Side-chain replacements in a nanobody modelled against a molybdopterin synthase subunit

The starting design was a 122-residue nanobody that sat across helices, loops and a short stretch of strand on its target, a bacterial molybdopterin synthase sulfur carrier subunit. All structures were predicted, and each effect was derived by comparing computed interfaces rather than by measurement.

Target sequence: MATIFIPPSLQPLTDGVEKVELDVARVGDAVHSLEQQFPGIANRLCDGDQLAAGLQVSVDGSVRSMGLLSPLGTDSEVHFLPAIGGG

Starting nanobody sequence: QWQLVESGGGLVQAGGSLRLSCTASGFTFSLFMMGWYRQTAGNEREWVAAITRRGVPNYADSVKGRFTISRDNAKNTVYLQMNSLKPEDTAVYYCAATLIDMERGTTKDRYWGQGTPVTVSS

Folding the sequences together gives this model.
């Protein structure tokens, strides 16, 4: 089970849920699963096939350039973070 | 026995308005996130609007600014006010109730109404 942390700015849409345990293989699959439970959240995290402008994703403490295509392990921790500069 | 009953659908001209209602029974309404979905023949159900237990609304881009979701926990009812209707809003509209496991963030239960048809003529 990967653990997906909900950005604080989006927690009003998840009724205060801070994290979601999901059995998914890639970040994009995690976002799809989040959308099924919390409609509208994918529009905040993504623009089409890519992360939303100004966001990056961290998997196990490392920012991943593959974004939504990034693979997840059994105990992966996923955070969505603001992208700062040079992107 | 839980029940979700939608009402308020019908035939309306483009530019018109309708208000959909969905009344719940047989479960603790205030613990559920409520939503509206719509479906045209041959397609998957499309999310339209949702409202959290605490009353925070959210909308699909295609209806934002035209539709308003609200809930009245005292009446066990969720509403969808649909203004400035377009022919592309024609669909069967379904009410949904979702119970989330707050510790795991996963869905515990999900209930669907039978749907109320909306037709928007040009």
């Amino acid at each position: 089970m990967a653990t997906i942390f909900i950005p604080p700015s989006l927690q009003p849409l998840t009724d205060g849920v801070e994290k979601v345990e999901l059995d998914v293989a890639r970040v994009g699959d995690a976002v799809h699963s989040l959308e099924q439970q919390f409609p509208g959240i994918a529009n905040r995290l993504c623009d089409g096939d890519q992360l939303a402008a100004g966001l990056q994703v961290s998997v196990d403490g490392s920012v991943r350039s593959m974004g939504l295509l990034s693979p997840l392990g059994t105990d992966s921790e996923v955070h969505f973070l603001p992208a700062i500069g040079g992107g | 026995q839980w029940q979700l009953v939608e009402s308020g659908g019908g035939l309306v001209q483009a530019g018109g308005s309708l208000r959909l209602s969905c009344t719940a029974s047989g479960f603790t309404f205030s613990l559920f996130m409520m939503g509206w979905y719509r479906q045209t023949a041959g397609n998957e159900r499309e999310w339209v609007a949702a409202i959290t237990r605490r009353g925070v609304p959210n909308y699909a881009d295609s209806v934002k600014g035209r539709f308003t979701i609200s809930r009245d926990n005292a009446k066990n009812t969720v509403y969808l006010q649909m203004n400035s209707l377009k022919p592309e809003d024609t669909a069967v509209y379904y009410c949904a109730a979702t119970l989330i496991d707050m510790e795991r963030g996963t869905t515990k239960d999900r209930y669907w109404g039978q749907g109320t048809p909306v037709t928007v003529s040009s």

Numbering is sequential along each chain and follows no antibody scheme. In CDR2, Thr52, Val56 and Asn58 covered target Pro12 and Leu13, while Arg53 and Arg54 formed salt bridges with target Asp15. Binder Met33 and Ile100 rested against target Phe38, and framework Trp47 against target Pro39 and Gly40. From CDR3, Met102 touched target Val17, and Arg104, Thr107 and Arg110 hydrogen-bonded to target Glu21, Gln37 and Gln36, respectively. Each round modified the parent sequence, meaning the best nanobody up to that point.

Round 1 introduced Thr107Pro, which seemed to leave predicted affinity for the target lower. The backbone of this CDR3 threonine had hydrogen-bonded to target Gln37, whereas proline only lay against that residue. Proline lacks an amide hydrogen and restricts the backbone, either of which may explain the loss. Threonine was retained.

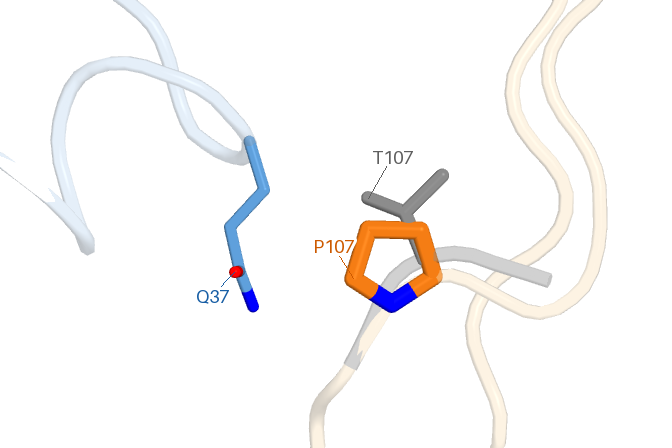
Thr107Pro beside target Gln37, with the old side chain in gray, the new one in orange and the target in blue. Only one of the repeated predictions is pictured each time, with dashes for its possible hydrogen bonds; the description keeps to bonds found in a majority of the models.

In round 2, the modelled grip of the Arg54Ser+Val56Tyr variant tightened, and it became the parent sequence. Ser54 gave up the salt bridge to target Asp15. Where valine had reached only target Pro12, however, Tyr56 also covered Leu13 and hydrogen-bonded to target Arg44, while binder Asn58 lost its contact with Leu13. The broader aromatic surface plausibly outweighed the lost charge pair, although the two replacements were not separated.

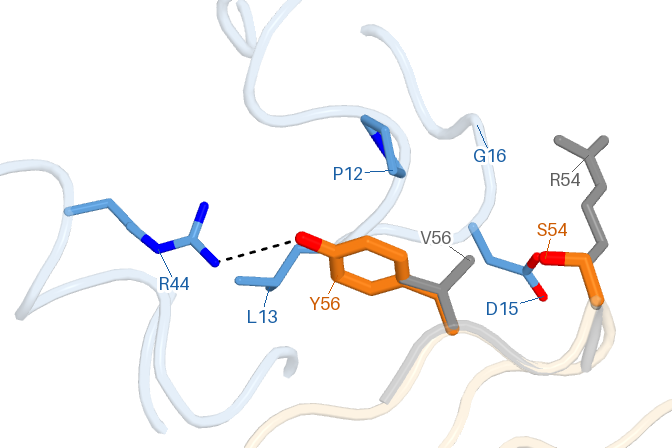
Arg54Ser+Val56Tyr with target Pro12, Leu13, Asp15 and Arg44.

For predicted binding, Met102Arg in round 3 was beneficial and was carried forward. This CDR3 position exchanged a nonpolar contact with target Val17 for a salt bridge to target Asp15 and a hydrogen bond to its backbone. Elsewhere, binder Arg104 settled against target Glu21, and binder Arg53 lost its backbone hydrogen bond to Asp15. A long, positively charged side chain apparently suited this acidic loop better than methionine did.

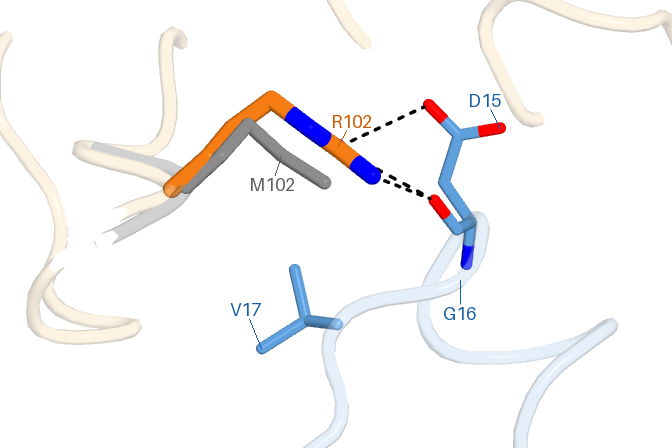
Met102Arg with target Asp15, Gly16 and Val17.

Round 4 tested Asn58His in CDR2, and it would seem to have lowered computed affinity. Like asparagine, histidine touched target Leu13 and hydrogen-bonded to the backbone of target Pro39, and binder Gly105 even gained a backbone hydrogen bond to target Gln37. The contacts therefore did not explain the decline, and the replacement was dropped.

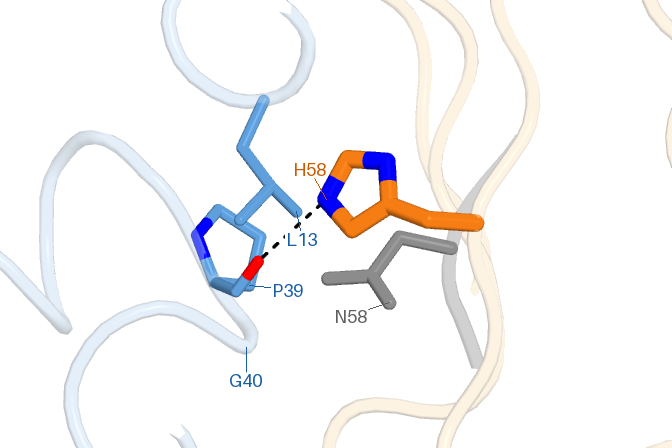
Asn58His with target Leu13, Pro39 and Gly40.

In round 5, the predicted grip of the Arg102Met+Thr107Pro variant loosened greatly. In the parent sequence, these residues had made polar bonds to target Asp15 and Gln37, respectively. The variant could not be placed reliably on the target, so its contacts were unknown. Its rejection agreed with rounds 1 and 3, in which proline and methionine had each been the poorer option.

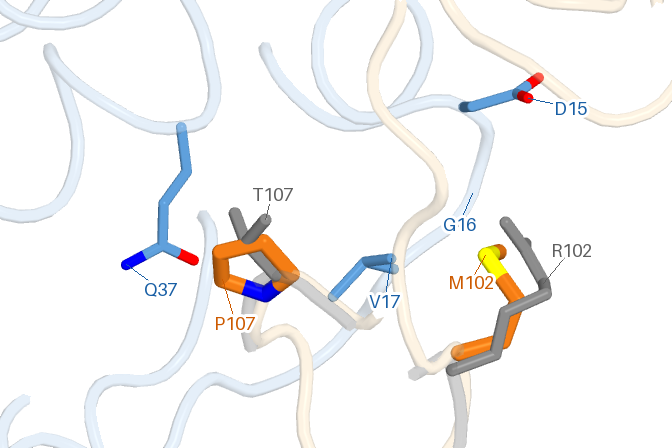
Arg102Met+Thr107Pro with target Asp15, Val17 and Gln37.

For modelled binding, Asp109Glu in round 6 was essentially inconsequential. Neither side chain made a lasting contact with the target, so lengthening this CDR3 residue while preserving its charge presumably changed little at the interface. The parent sequence stayed as it was.

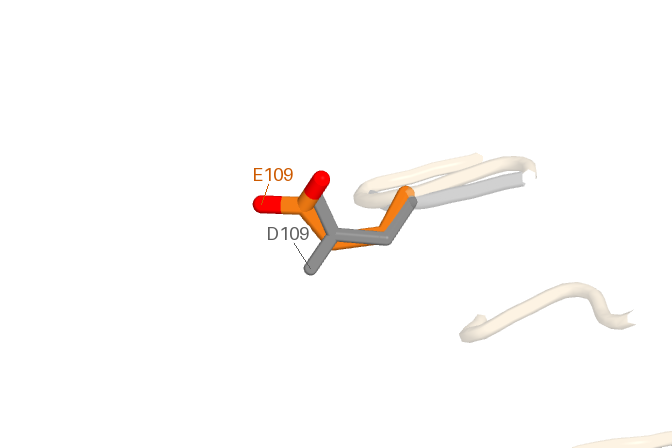
Asp109Glu, with no target residue near enough to be drawn.

Round 7 combined Asn58Asp+Arg110Pro, which appeared to leave predicted affinity lower and was not kept. Asp58 traded the hydrogen bond to target Pro39 for a salt bridge with target Arg44, and Pro110 touched target Gln36 without bonding to its backbone. The nanobody shifted, bringing framework Tyr37 to target Glu35 and Pro39, and framework Trp47 to target Asn43. Meanwhile, binder Arg102 lost its bonds to target Asp15, and binder Arg104 its backbone pairing with target Glu21. The new contacts probably did not repay these CDR3 losses.

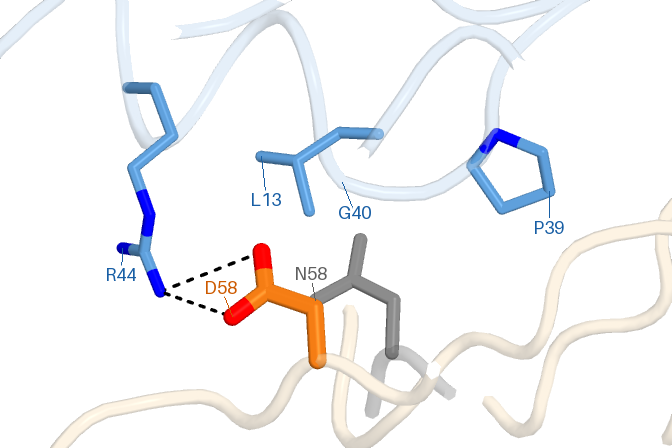
Asn58Asp with target Leu13, Pro39, Gly40 and Arg44.

In round 8, the computed grip of the Arg104Phe+Gly105Ser+Thr106Ile variant loosened sharply, and it was discarded. Arg104 had held target Glu21 through both a backbone hydrogen bond and a salt bridge, while Gly105 and Thr106 had only skimmed the target. No dependable binding arrangement emerged for the variant. Loss of the charge or crowding at the glycine could have been responsible, but neither was tested alone.

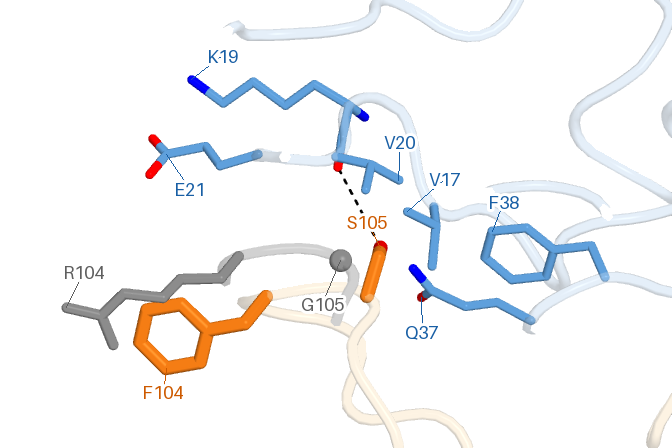
Arg104Phe+Gly105Ser with target Val17, Lys19, Val20, Glu21, Gln37 and Phe38.

For predicted binding, Met33Ala+Arg102Met in round 9 was harmful, and the parent sequence stood. In CDR1, Ala33 no longer reached target Phe38, while Met102 returned to target Val17 at the expense of the bonds to Asp15. Binder Ala50 gained contact with target Pro39, but binder Arg104 no longer lay against target Glu21. Given round 3, the reversal at position 102 might have sufficed, leaving the cost of Ala33 uncertain.

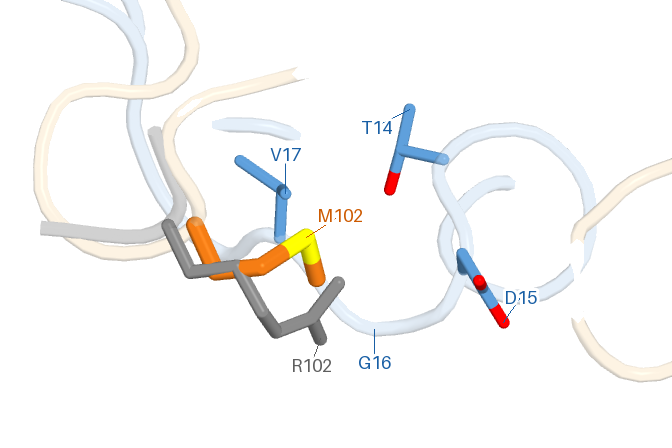
Arg102Met with target Thr14, Asp15, Gly16 and Val17.

Round 10 introduced Asn58Ser+Thr107Ile+Asp109Glu, which seemed to leave modelled affinity higher, and all three entered the parent sequence. Ser58 only grazed target Leu13 and Pro39, giving up the hydrogen bond made by asparagine. Ile107 lay against target Gln37 where threonine had hydrogen-bonded, and binder Ile100 now reached that glutamine too. Glu109 remained out of steady contact and had been neutral alone. Closer packing around Gln37 was thus a plausible source of the gain, though a contribution from Ser58 could not be excluded.

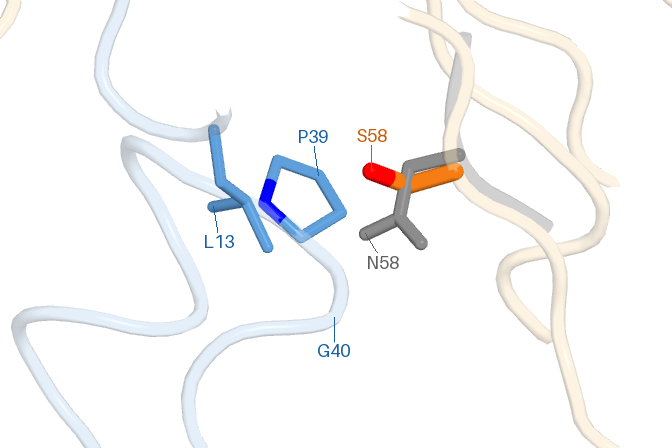
Asn58Ser with target Leu13, Pro39 and Gly40.

In round 11, the predicted grip of the Ala50Thr+Arg53Lys variant loosened, and neither CDR2 replacement was kept. Thr50, like alanine, scarcely reached target Pro39, and Lys53 stayed against target Asp15 without the salt bridge that arginine had made. Binder Ser54 and Ile107 gained hydrogen bonds to target Asp15 and Gln37, but binder Ile100 lost contact with Gln37 and binder Arg110 its bond to target Gln36. Charge alone may not have substituted for the forked guanidinium group of arginine.

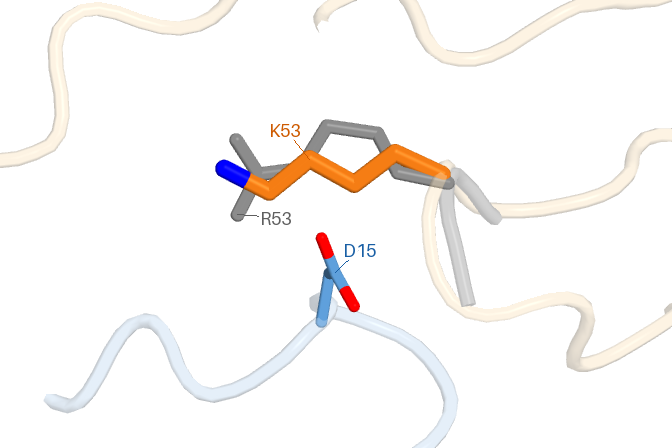
Arg53Lys with target Asp15.

For computed binding, Ala50Arg in round 12 was harmful, so alanine remained. Arginine reached much further, lying against target Phe38 and Pro39 and hydrogen-bonding to the backbone of target Leu13 and Pro39. Yet CDR3 changed as in round 11: Ile107 gained a backbone bond to target Gln37, Ile100 lost contact with it, and Arg110 lost its bond to target Gln36. Added bulk at position 50 may have disturbed the seating of CDR3 in both cases.

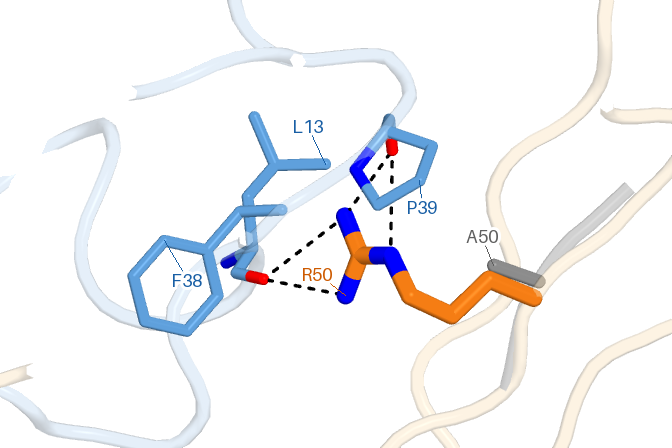
Ala50Arg with target Leu13, Phe38 and Pro39.

Round 13 tested Tyr56Ser, which would seem to have left predicted affinity far lower. Tyrosine had covered target Pro12 and Leu13, whereas serine hardly reached Pro12, and a new hydrogen bond from binder Ser54 to target Asp15 did not compensate. Because the bond from tyrosine to target Arg44 was no longer evident in the parent sequence, the result pointed to the packing of the ring as its main value. Tyrosine was retained.

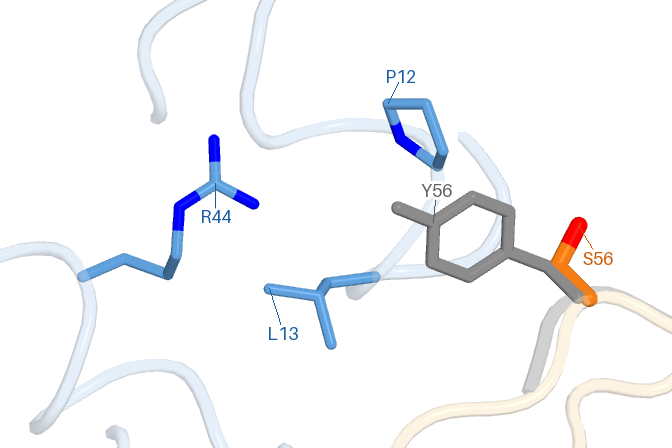
Tyr56Ser with target Pro12, Leu13 and Arg44.

In round 14, the modelled grip of the Tyr56Val+Ser58Asn+Ile107Pro variant loosened greatly, and it was set aside. Val56 kept contact with target Pro12 but not Leu13, while Asn58 regained Leu13 and its bond to the backbone of target Pro39. Pro107 still touched target Gln37, but binder Ile100 no longer did. The decline was consistent with the earlier costs of losing the ring and introducing proline, although their shares were unresolved.

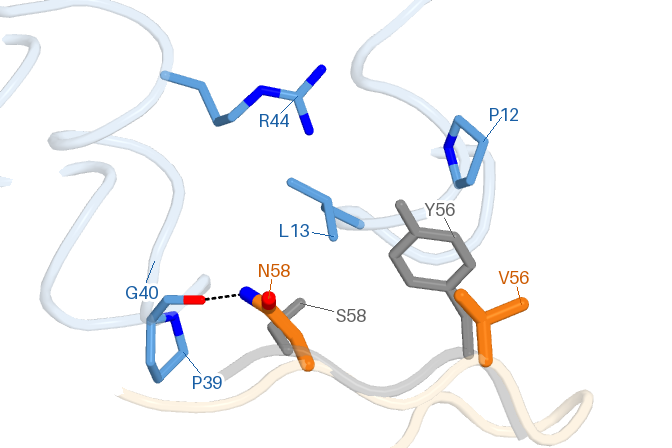
Tyr56Val+Ser58Asn with target Pro12, Leu13, Pro39 and Arg44.

For predicted binding, Met33Ser+Arg102Met+Ile107Val in round 15 was very harmful and was not adopted. Ser33 lost target Phe38, Met102 again exchanged target Asp15 for Val17, and the smaller Val107 remained against target Gln37. Binder Ser54 gained a hydrogen bond to Asp15, while binder Arg104 ceased to lie against target Glu21. The pattern resembled round 9, and the larger penalty might have reflected polarity at position 33, reduced bulk at 107 or the different parent sequence.

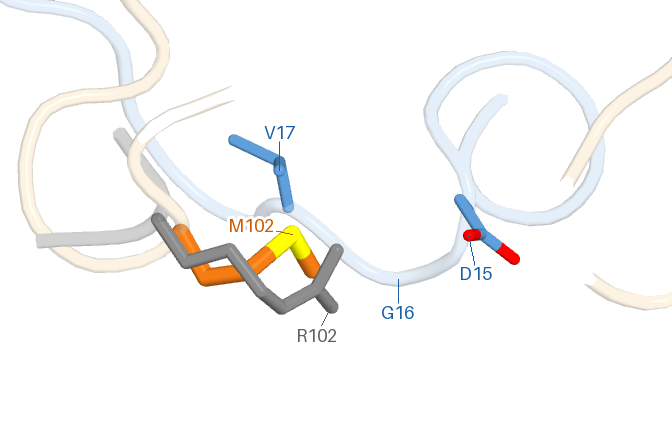
Arg102Met with target Asp15, Gly16 and Val17.

Round 16 combined Arg102Asp+Gly105Asn+Ile107Tyr, which appeared to leave computed affinity much lower and was rejected. In the parent sequence, Arg102 had paired with target Asp15, Gly105 had skimmed the surface around target Val17 and Phe38, and Ile107 had rested on target Gln37. The placement of the variant was too uncertain to assign contacts. Repulsion between the two aspartates and crowding by the larger side chains were both possible causes.

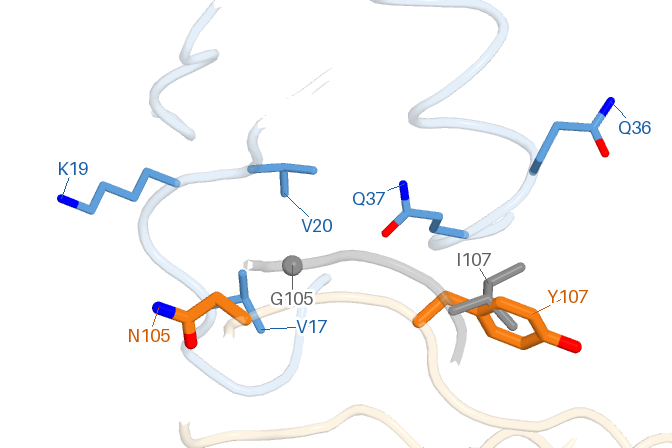
Gly105Asn+Ile107Tyr with target Val17, Lys19, Val20, Gln36 and Gln37.

The best design was therefore the one from round 10, carrying Arg54Ser+Val56Tyr+Asn58Ser+Met102Arg+Thr107Ile+Asp109Glu. Its interface was modelled with confidence, and it was predicted to bind far better than the starting nanobody.

Final nanobody sequence: QWQLVESGGGLVQAGGSLRLSCTASGFTFSLFMMGWYRQTAGNEREWVAAITRSGYPSYADSVKGRFTISRDNAKNTVYLQMNSLKPEDTAVYYCAATLIDRERGTIKERYWGQGTPVTVSS

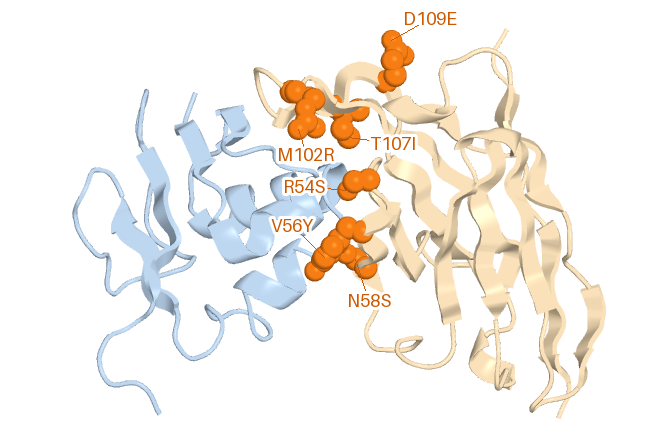
The whole final complex, with the target in pale blue, the binder in pale orange and the side chains that differ from the start as orange spheres.

Taken together, the predictions favored an aromatic side chain at binder position 56, covering target Pro12 and Leu13, and arginine at 102, paired with target Asp15. Single replacements supported both. On the weaker evidence of combined replacements, they also favored arginines at binder positions 53 and 104, facing target Asp15 and Glu21, and at 110, bonding to the backbone of target Gln36. Nonpolar binder residues completed the preferred interface, with Met33, Ile100 and Ile107 around target Gln37 and Phe38, and Trp47 on target Pro39 and Gly40, although positions 47 and 100 were never varied. Serine was accommodated at binder positions 54 and 58, and either acidic residue at 109.

The predictions disfavored proline at binder position 107, histidine at 58, a small residue at 56, added bulk at 50 and removal of the positive charge at 102. Gly105 also seemed best preserved, though it was only ever replaced alongside other residues. New hydrogen bonds did not reliably improve modelled binding, and the favored binder combined close nonpolar packing with arginines directed at the acidic residues of the target.